The starting design is a 72-residue minibinder that lays its second and third helices across the strands of a thioesterase domain-containing protein from Bacillales.

Target sequence: MEPKNAVSPQFQHLMERARNTFWEYLGCEIVEAAADKVVVRLVAQQHHLNLIGIVHGGVTSSMLDNAMGVVLMLARPDDKIVTTNLNVQFVAPMQPGELYVTAEIVHQSRKMLTAIGRVTDAEGRLGTFGTGTFRVI

Starting design: SFEELAEEFREIVEKMPNDEEEFYIKENYFVQVGNQMLLSSLDPGAVEEYSKFMDALDDIEDDFEERLERNR

In silico complex, binder last:
Amino acid sequence: MEPKNAVSPQFQHLMERARNTFWEYLGCEIVEAAADKVVVRLVAQQHHLNLIGIVHGGVTSSMLDNAMGVVLMLARPDDKIVTTNLNVQFVAPMQPGELYVTAEIVHQSRKMLTAIGRVTDAEGRLGTFGTGTFRVI
Amino acid sequence: SFEELAEEFREIVEKMPNDEEEFYIKENYFVQVGNQMLLSSLDPGAVEEYSKFMDALDDIEDDFEERLERNR
């Protein structure tokens, strides 16, 4: 029995596509993947911070979009999917260190896909959450 | 309610001109409202009603696209 993460051919292909993209530049890493859920980690460092020294809202928004996109791409590996709407709620400041976004599929219609996401710190404290709507092109 | 939101969008689409760009702008607005309703009421039953709403938007879009192609 080979010990490894839940790795499928679609997952491996997706991670190869992520090289040299915004995903890699931002520092995202998938740490869990299931049929309708992913968990992505980002270690927030100095370059992720805003001018007051907390994690930039654009960073946590990008974590949401990245994780939602990935969970949907894993569910629809043969489709091109683009973000059409991202609703983000910033409910607590987040400090540098390990951040986790959990993204889950809510609905898949013929033309549109919906996911929700939550960004937490290593202690599970919620800082950012939202919804994303995506379209098959 | 989600059902009322879908019906409101349907009525708007029925009265709007054959303008594909304006359709997607209005559709995206109704999607935003629906997503906010979902987020504010993430109870077990709300997801089912949200799903019906999104399927209704697909059907409204199909009807609009058929109207565009028929050149009504």
């Amino acid at each position: 029995m080979e010990p490894k993460n839940a790795v499928s051919p679609q997952f491996q292909h997706l991670m190869e596509r992520a090289r040299n993209t915004f995903w890699e530049y931002l520092g995202c890493e998938i740490v869990e993947a299931a049929a309708d859920k992913v968990v992505v980690r980002l270690v927030a460092q100095q370059h992720h911070l805003n001018l007051i020294g907390i994690v930039h809202g654009g960073v946590t928004s990008s974590m949401l979009d990245n994780a939602m996109g990935v969970v949907l791409m894993l569910a629809r590996p043969d489709d091109k999917i683009v973000t059409t709407n991202l609703n983000v709620q910033f409910v607590a400041p987040m400090q540098p260190g390990e951040l986790y976004v959990t993204a889950e599929i809510v609905h898949q219609s013929r033309k549109m896909l919906t996911a929700i996401g939550r960004v937490t710190d290593a202690e599970g404290r919620l800082g950012t959450f939202g919804t994303g709507t995506f379209r098959v092109i | 309610s989600f059902e009322e939101l879908a019906e409101e969008f349907r009525e708007i689409v029925e009265k709007m001109p054959n303008d594909e760009e304006e359709f997607y702008i209005k559709e995206n607005y109704f999607v935003q409202v629906g997503n906010q309703m979902l987020l504010s009421s993430l109870d077990p039953g709300a997801v089912e009603e949200y799903s019906k709403f999104m399927d209704a938007l697909d059907d409204i879009e199909d009807d609009f696209e058929e109207r565009l192609e028929r050149n009504r």

Every structure and outcome here comes from prediction, with nothing measured.

On binder helix 2, Val31, Asn35 and Leu39 cover the target's Thr133, Thr131 and Phe129, while Tyr24 and Glu27 meet its Arg135. On helix 3, Tyr50 rests against the target's Val106 and Thr114, and Met54 against His107 and Met112. An acidic stretch follows, with Asp58, Asp59, Glu61, Asp62 and Glu65 facing the target's Arg110, Lys111 and Arg135. Throughout, residues numbered above 72 belong to the target and the rest to the binder. Each variant is made from the running best, initially the starting design, and compared with it.

## Position 58

What does D58E, which lengthens an acidic side chain, do?

The variant draws level in the prediction and is not kept. Asp58 hydrogen-bonds to the target's Ser109 and the backbone of Arg110 and Lys111. Glu58 keeps the Ser109 bond and trades the backbone bonds for a salt bridge to Arg110, while binder Asp59 loses its own. The gains and losses may cancel.

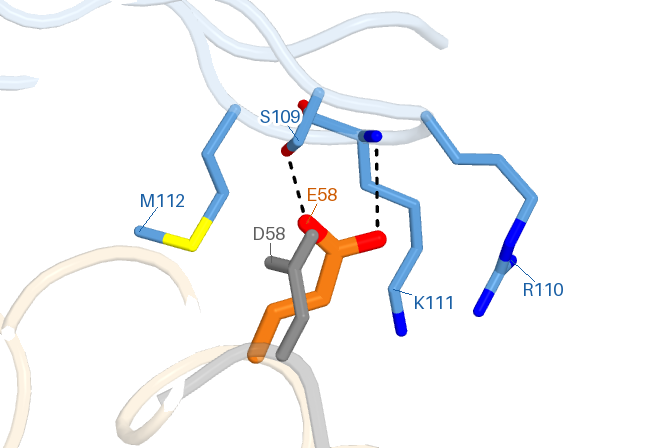
D58E, old side chain gray and new orange, beside target Ser109, Arg110 and Lys111 in blue. Each close-up shows one of several predicted models, with close polar atoms joined by dashes; the discussion ignores those that don't recur across predictions.

## Position 27

How does shortening an acid with E27D fare?

It underperforms in silico, so Glu27 stays. The glutamate lies against target Met112 and pairs with Arg135. The variant cannot be placed reliably on the target, which leaves the cause open.

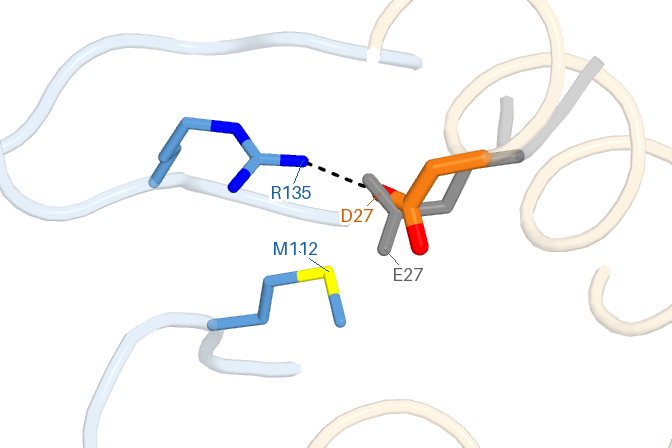
E27D with target Met112 and Arg135.

## Positions 51, 54, 59 and 61

What happens when S51Q, M54H, D59Q and E61D arrive together?

The variant comes out far behind in the prediction and is dropped. The original residues supply a hydrogen bond to target His107, packing against His107 and Met112, and salt bridges to Arg110 and Arg135. With no dependable model of the new complex, no single change can be blamed.

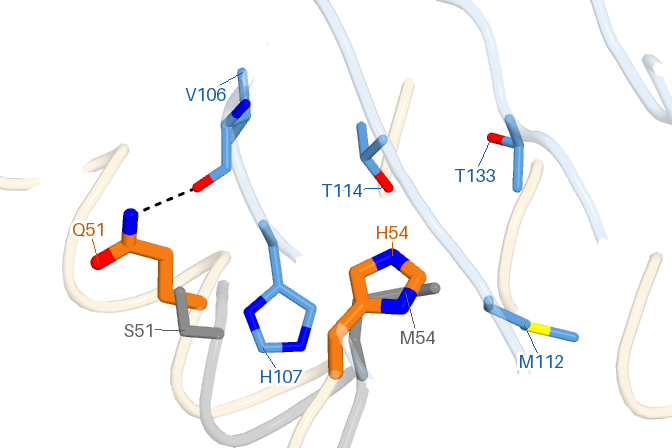
M54H and S51Q near target His107, Met112 and Thr114.

## Position 32

Does the smaller side chain of Q32S make a difference?

The result is about even in silico, and the running best stands. Gln32 only grazes the target's Asn85 and Asn87. Ser32 adds a backbone hydrogen bond with Asn87, apparently worth little alone.

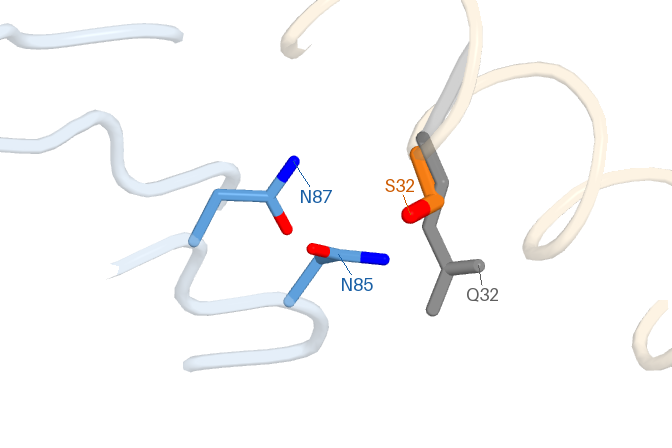
Q32S beside target Asn85 and Asn87.

## Positions 50, 54, 55 and 57

How does helix 3 take Y50W, M54R, D55E and L57V?

This set underperforms badly in silico and is discarded. It replaces residues that cover the target's Val106, His107, Met112 and Thr114, and no trustworthy pose emerges. A bulkier ring might crowd the surface, or arginine might be repelled by nearby positive charges, but neither effect is isolated.

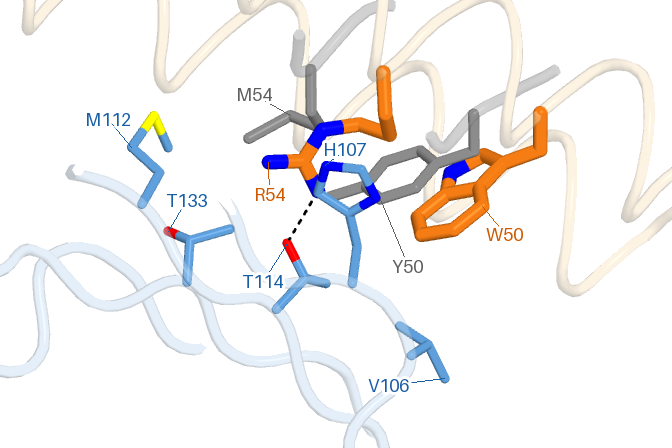
M54R and Y50W with target Val106, His107, Met112 and Thr114.

## Positions 39, 54, 58 and 62

Where do L39H, M54I, D58S and D62N leave the design?

It comes out behind in the prediction, and none is kept. His39 reaches more of the target and hydrogen-bonds to Thr131. However, Ile54 loses Met112, Ser58 gives up the hydrogen bonds to the Ser109–Lys111 loop, and Asn62 replaces salt bridges with a hydrogen bond to Arg110. The losses on helix 3 plausibly outweigh the gain.

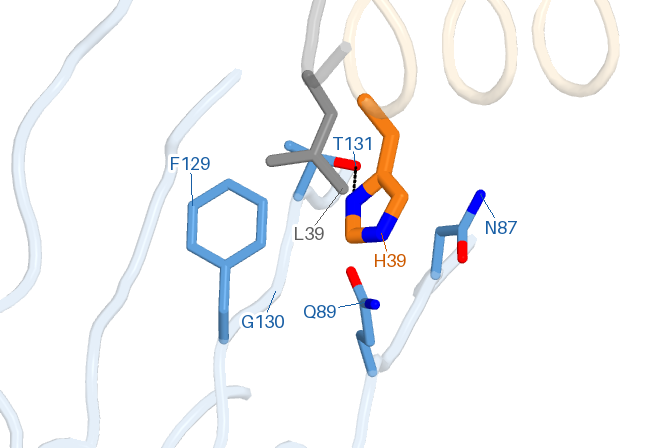
L39H among target Asn87, Gln89, Phe129 and Thr131.

## Positions 24, 27, 32 and 58

What comes of combining Y24F, E27L, Q32S and D58E?

The combination outperforms the starting design in silico and becomes the running best. Glu58 pairs with target Arg110 and hydrogen-bonds to Ser109 and the Lys111 backbone, while binder Glu61 gains a salt bridge to Lys111. Ser32 makes little contact. Phe24 and Leu27 merely brush Arg135, so the salt bridge from position 27 is dispensable here. Q32S and D58E were each neutral alone, which suggests that the other changes or a joint effect matter.

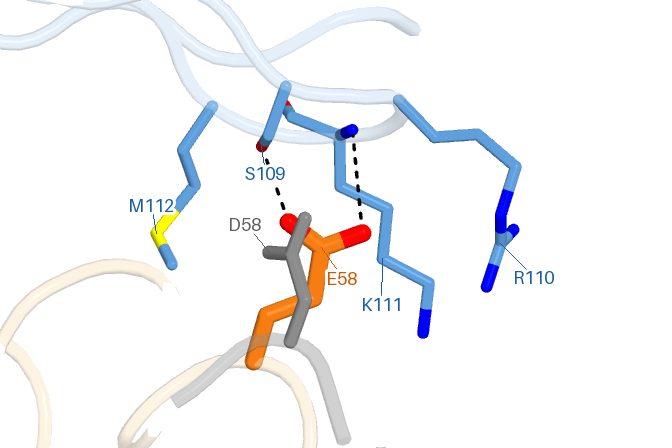
D58E against target Ser109, Arg110, Lys111 and Met112.

## Positions 32, 39, 54 and 58

What if the reversions S32Q and E58D come with L39A and M54L?

The prediction puts this variant far behind, and it is set aside. Its placement is uncertain. Both reversions involve swaps that were neutral earlier, so suspicion falls, without proof, on replacing Leu39 over the target's Phe129 or Met54 over His107 and Met112.

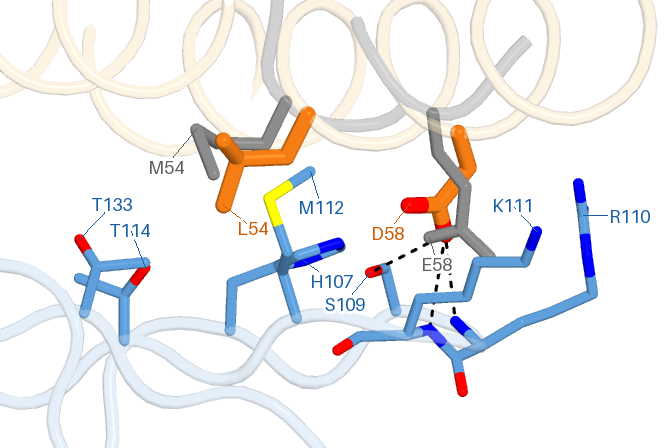
E58D and M54L near target His107, Ser109, Arg110, Lys111 and Met112.

## Position 57

How does a large aromatic ring, introduced by L57W, fare?

It underperforms by a wide margin in silico, and Leu57 remains. Leucine hardly reaches target Met112, whereas tryptophan presses against it, and binder Val31 loses touch with Asn85. The ring may shift how the binder sits, though these contacts do not explain so large a drop.

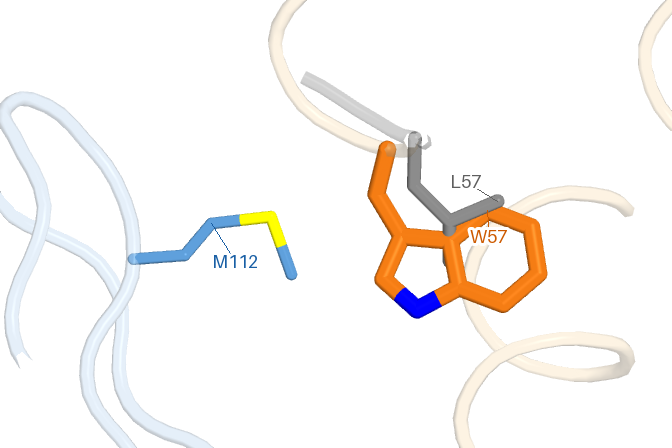
L57W beside target Met112.

## Position 55

What follows from removing a charge with D55N?

The variant comes out ahead in the prediction and is the new running best. Asp55 hydrogen-bonds to target His107. Asn55 only skims His107 and Ser109, but binder Ser51 regains its hydrogen bond to the histidine. A neutral amide may be easier than a charged group to hold at this edge of the interface.

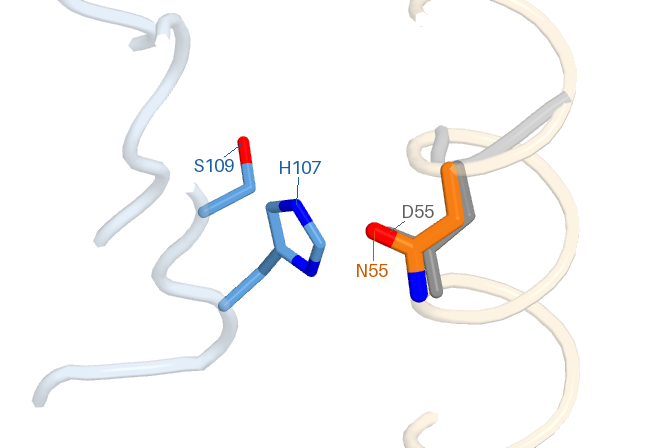
D55N with target His107 and Ser109.

## Positions 36, 57, 58 and 62

How do Q36G, L57I, E58L and D62L work as a set?

They underperform heavily in silico and are not carried forward. Ile57 and Leu58 both lean on target Met112, but the hydrogen bonds and salt bridges from Glu58 and Asp62 to the loop vanish. Hydrophobic contact is probably a poor substitute beside Arg110 and Lys111, and glycine may also loosen helix 2.

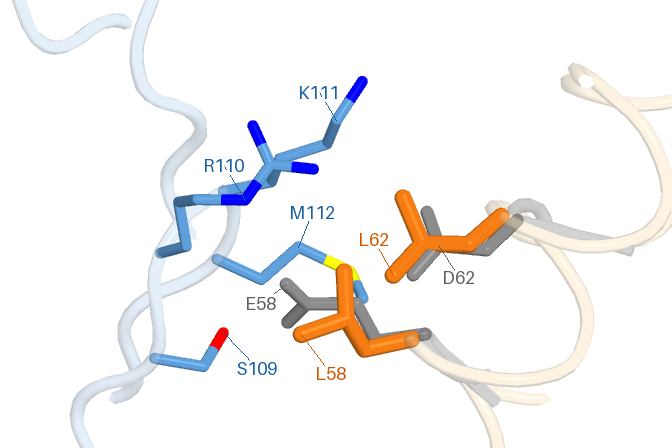
E58L and D62L facing target Ser109, Arg110, Lys111 and Met112.

## Position 65

Does trading an acid for a ring with E65W matter?

The prediction is essentially a tie, so Glu65 stays. Its salt bridge to target Lys111 gives way to a glancing contact from tryptophan. The bridge may be redundant, since binder Glu61 and Asp62 also pair with that lysine.

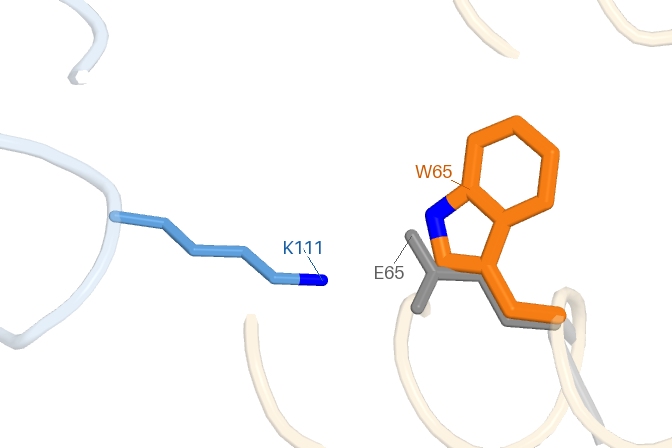
E65W next to target Lys111.

## Position 54

What does M54I, one hydrophobic residue for another, do alone?

It comes out behind in the prediction, and Met54 is retained. Both side chains contact the target's His107 and Met112, and binder Ser51 and Asn55 even gain contacts with His107, so lost contacts are not the explanation. Flexible, unbranched methionine may simply fit this surface better.

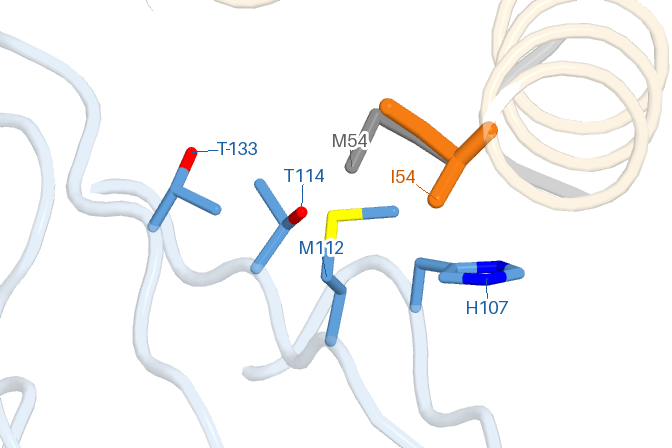
M54I over target His107, Met112, Thr114 and Thr133.

## Position 58 again

How does the design respond to the charge reversal E58K?

It underperforms sharply in silico, so Glu58 stays. The glutamate's salt bridge to target Arg110 and its hydrogen bonds to Ser109 and the Lys111 backbone all disappear, and lysine scarcely meets the target. This loop offers positive charges and hydrogen-bond donors, which likely explains its preference for an acid.

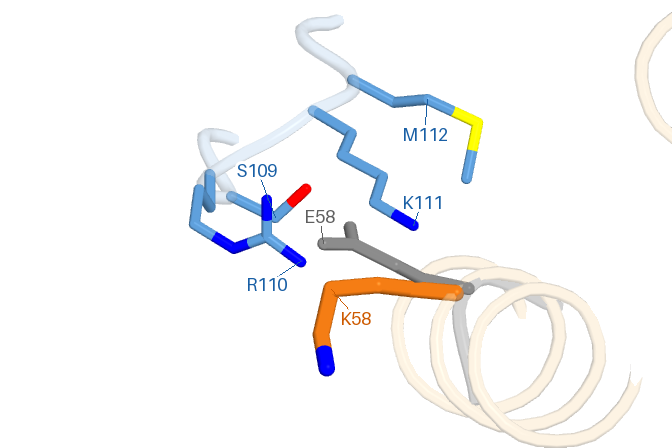
E58K beside target Ser109, Arg110, Lys111 and Met112.

## Position 39

What is the effect of trimming a side chain with L39V?

This variant outperforms the running best in silico and takes its place. Leu39 spreads over the target's Phe129, Gly130 and Thr131, while Val39 rests on Phe129 alone. The smaller residue may let the helix settle more comfortably, although the contacts show no clear cause.

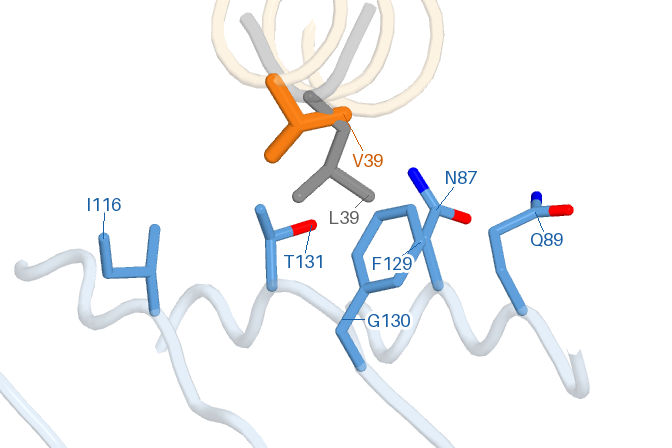
L39V near target Phe129, Gly130 and Thr131.

## Positions 24, 50, 58 and 61

What happens with F24L, Y50M, E58K and E61R combined?

The variant lands far behind in the prediction and is rejected. No reliable pose is found. It removes Tyr50, which hydrogen-bonds to target Thr114, and puts positive charges where acids paired with Arg110, Lys111 and Arg135. E58K was very costly alone and could be enough to explain the result.

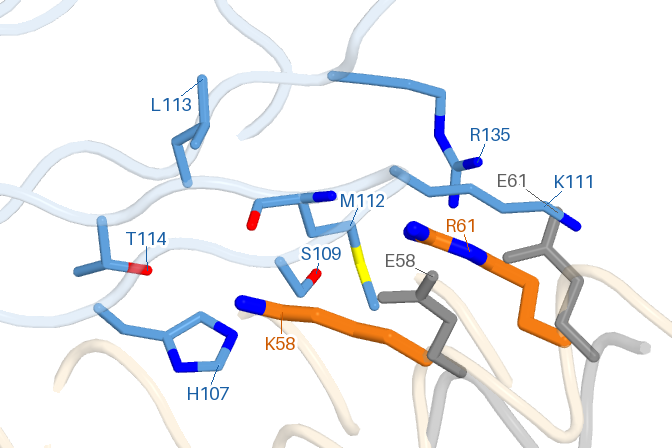
E58K and E61R, laid onto the earlier design's pose, near target Ser109, Lys111, Met112 and Arg135.

## Position 55 again

With Val39 in place, how does the reversion N55D fare?

It underperforms in silico, and Asn55 is kept. Aspartate restores the hydrogen bond to target His107, which asparagine only brushes. The swap now favors the amide in both directions, suggesting that this bond does not repay the cost of a charge here.

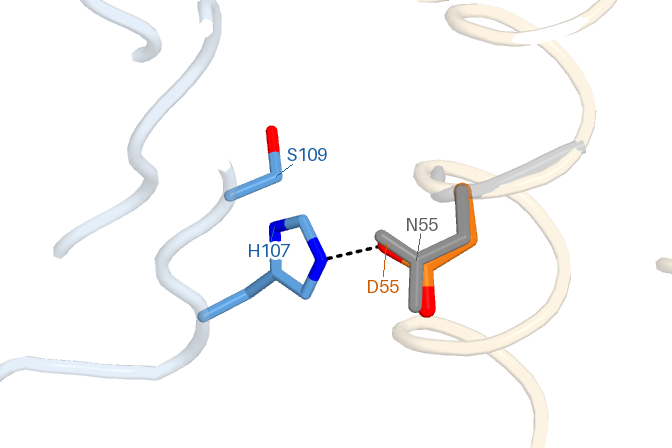
N55D beside target His107 and Ser109.

## Position 61

What does another acid-to-amide change, E61Q, do?

It comes out behind in the prediction, leaving the running best unchanged. Glu61 forms salt bridges with the target's Lys111 and Arg135, whereas Gln61 keeps only a hydrogen bond to Arg135. Between these basic residues, the charge itself appears to matter.

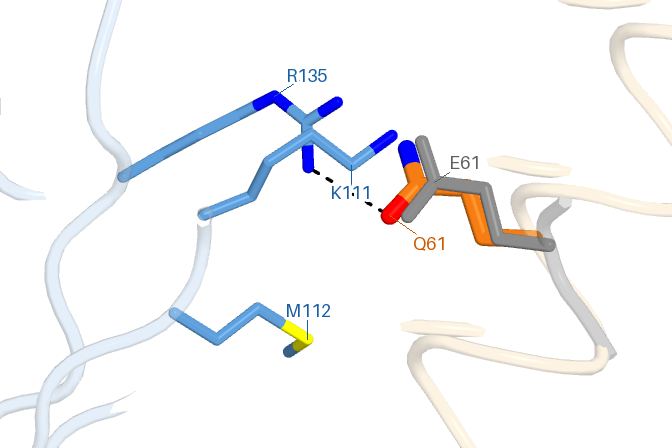
E61Q with target Lys111, Met112 and Arg135.

## What the target wants

The overall best design carries Y24F, E27L, Q32S, L39V, D55N and D58E. It comes out far ahead of the start in the prediction, with a confidently modelled interface.

Final sequence: SFEELAEEFREIVEKMPNDEEEFFIKLNYFVSVGNQMLVSSLDPGAVEEYSKFMNALEDIEDDFEERLERNR

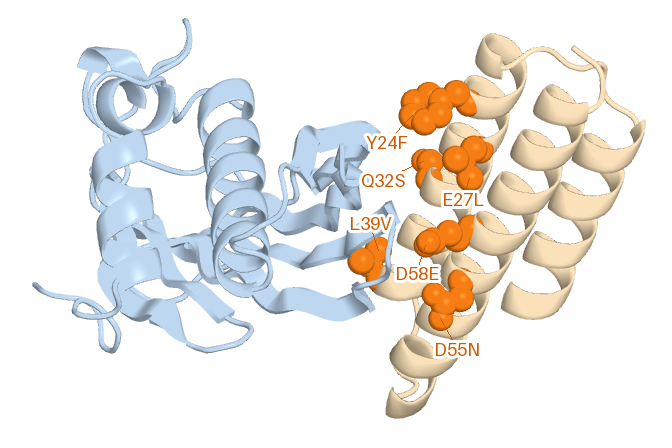
The final complex, with the target pale blue, the binder pale orange and side chains that differ from the start as orange spheres.

The predictions favor acids facing the target's basic patch. Binder Glu58 engages the Ser109–Lys111 loop, Glu61 spans Lys111 and Arg135, and Asp62 pairs with Arg110 and Lys111. Single changes support the first two, while Asp62 is only ever changed alongside others. Acids are not favored everywhere: Glu65 is replaceable, and position 55 does better as neutral asparagine.

Across the strands, the predictions favor hydrophobic side chains of the right shape: methionine at 54 over the target's His107 and Met112, and compact valine at 39 on Phe129. Tyr50, never changed alone, covers Val106 and His107 and hydrogen-bonds to Thr114. On helix 2, Val31 adds packing, while polar Asn28, Ser32 and Asn35 make hydrogen bonds with the target's Asn85, Asn87, Thr131 and Thr133.

For predicted binding, the things to avoid are a positive charge at 58, loss of the charge at 61, tryptophan at 57, isoleucine at 54 and aspartate at 27 or 55. Matching charge and shape appears to count for more on this surface than adding contacts.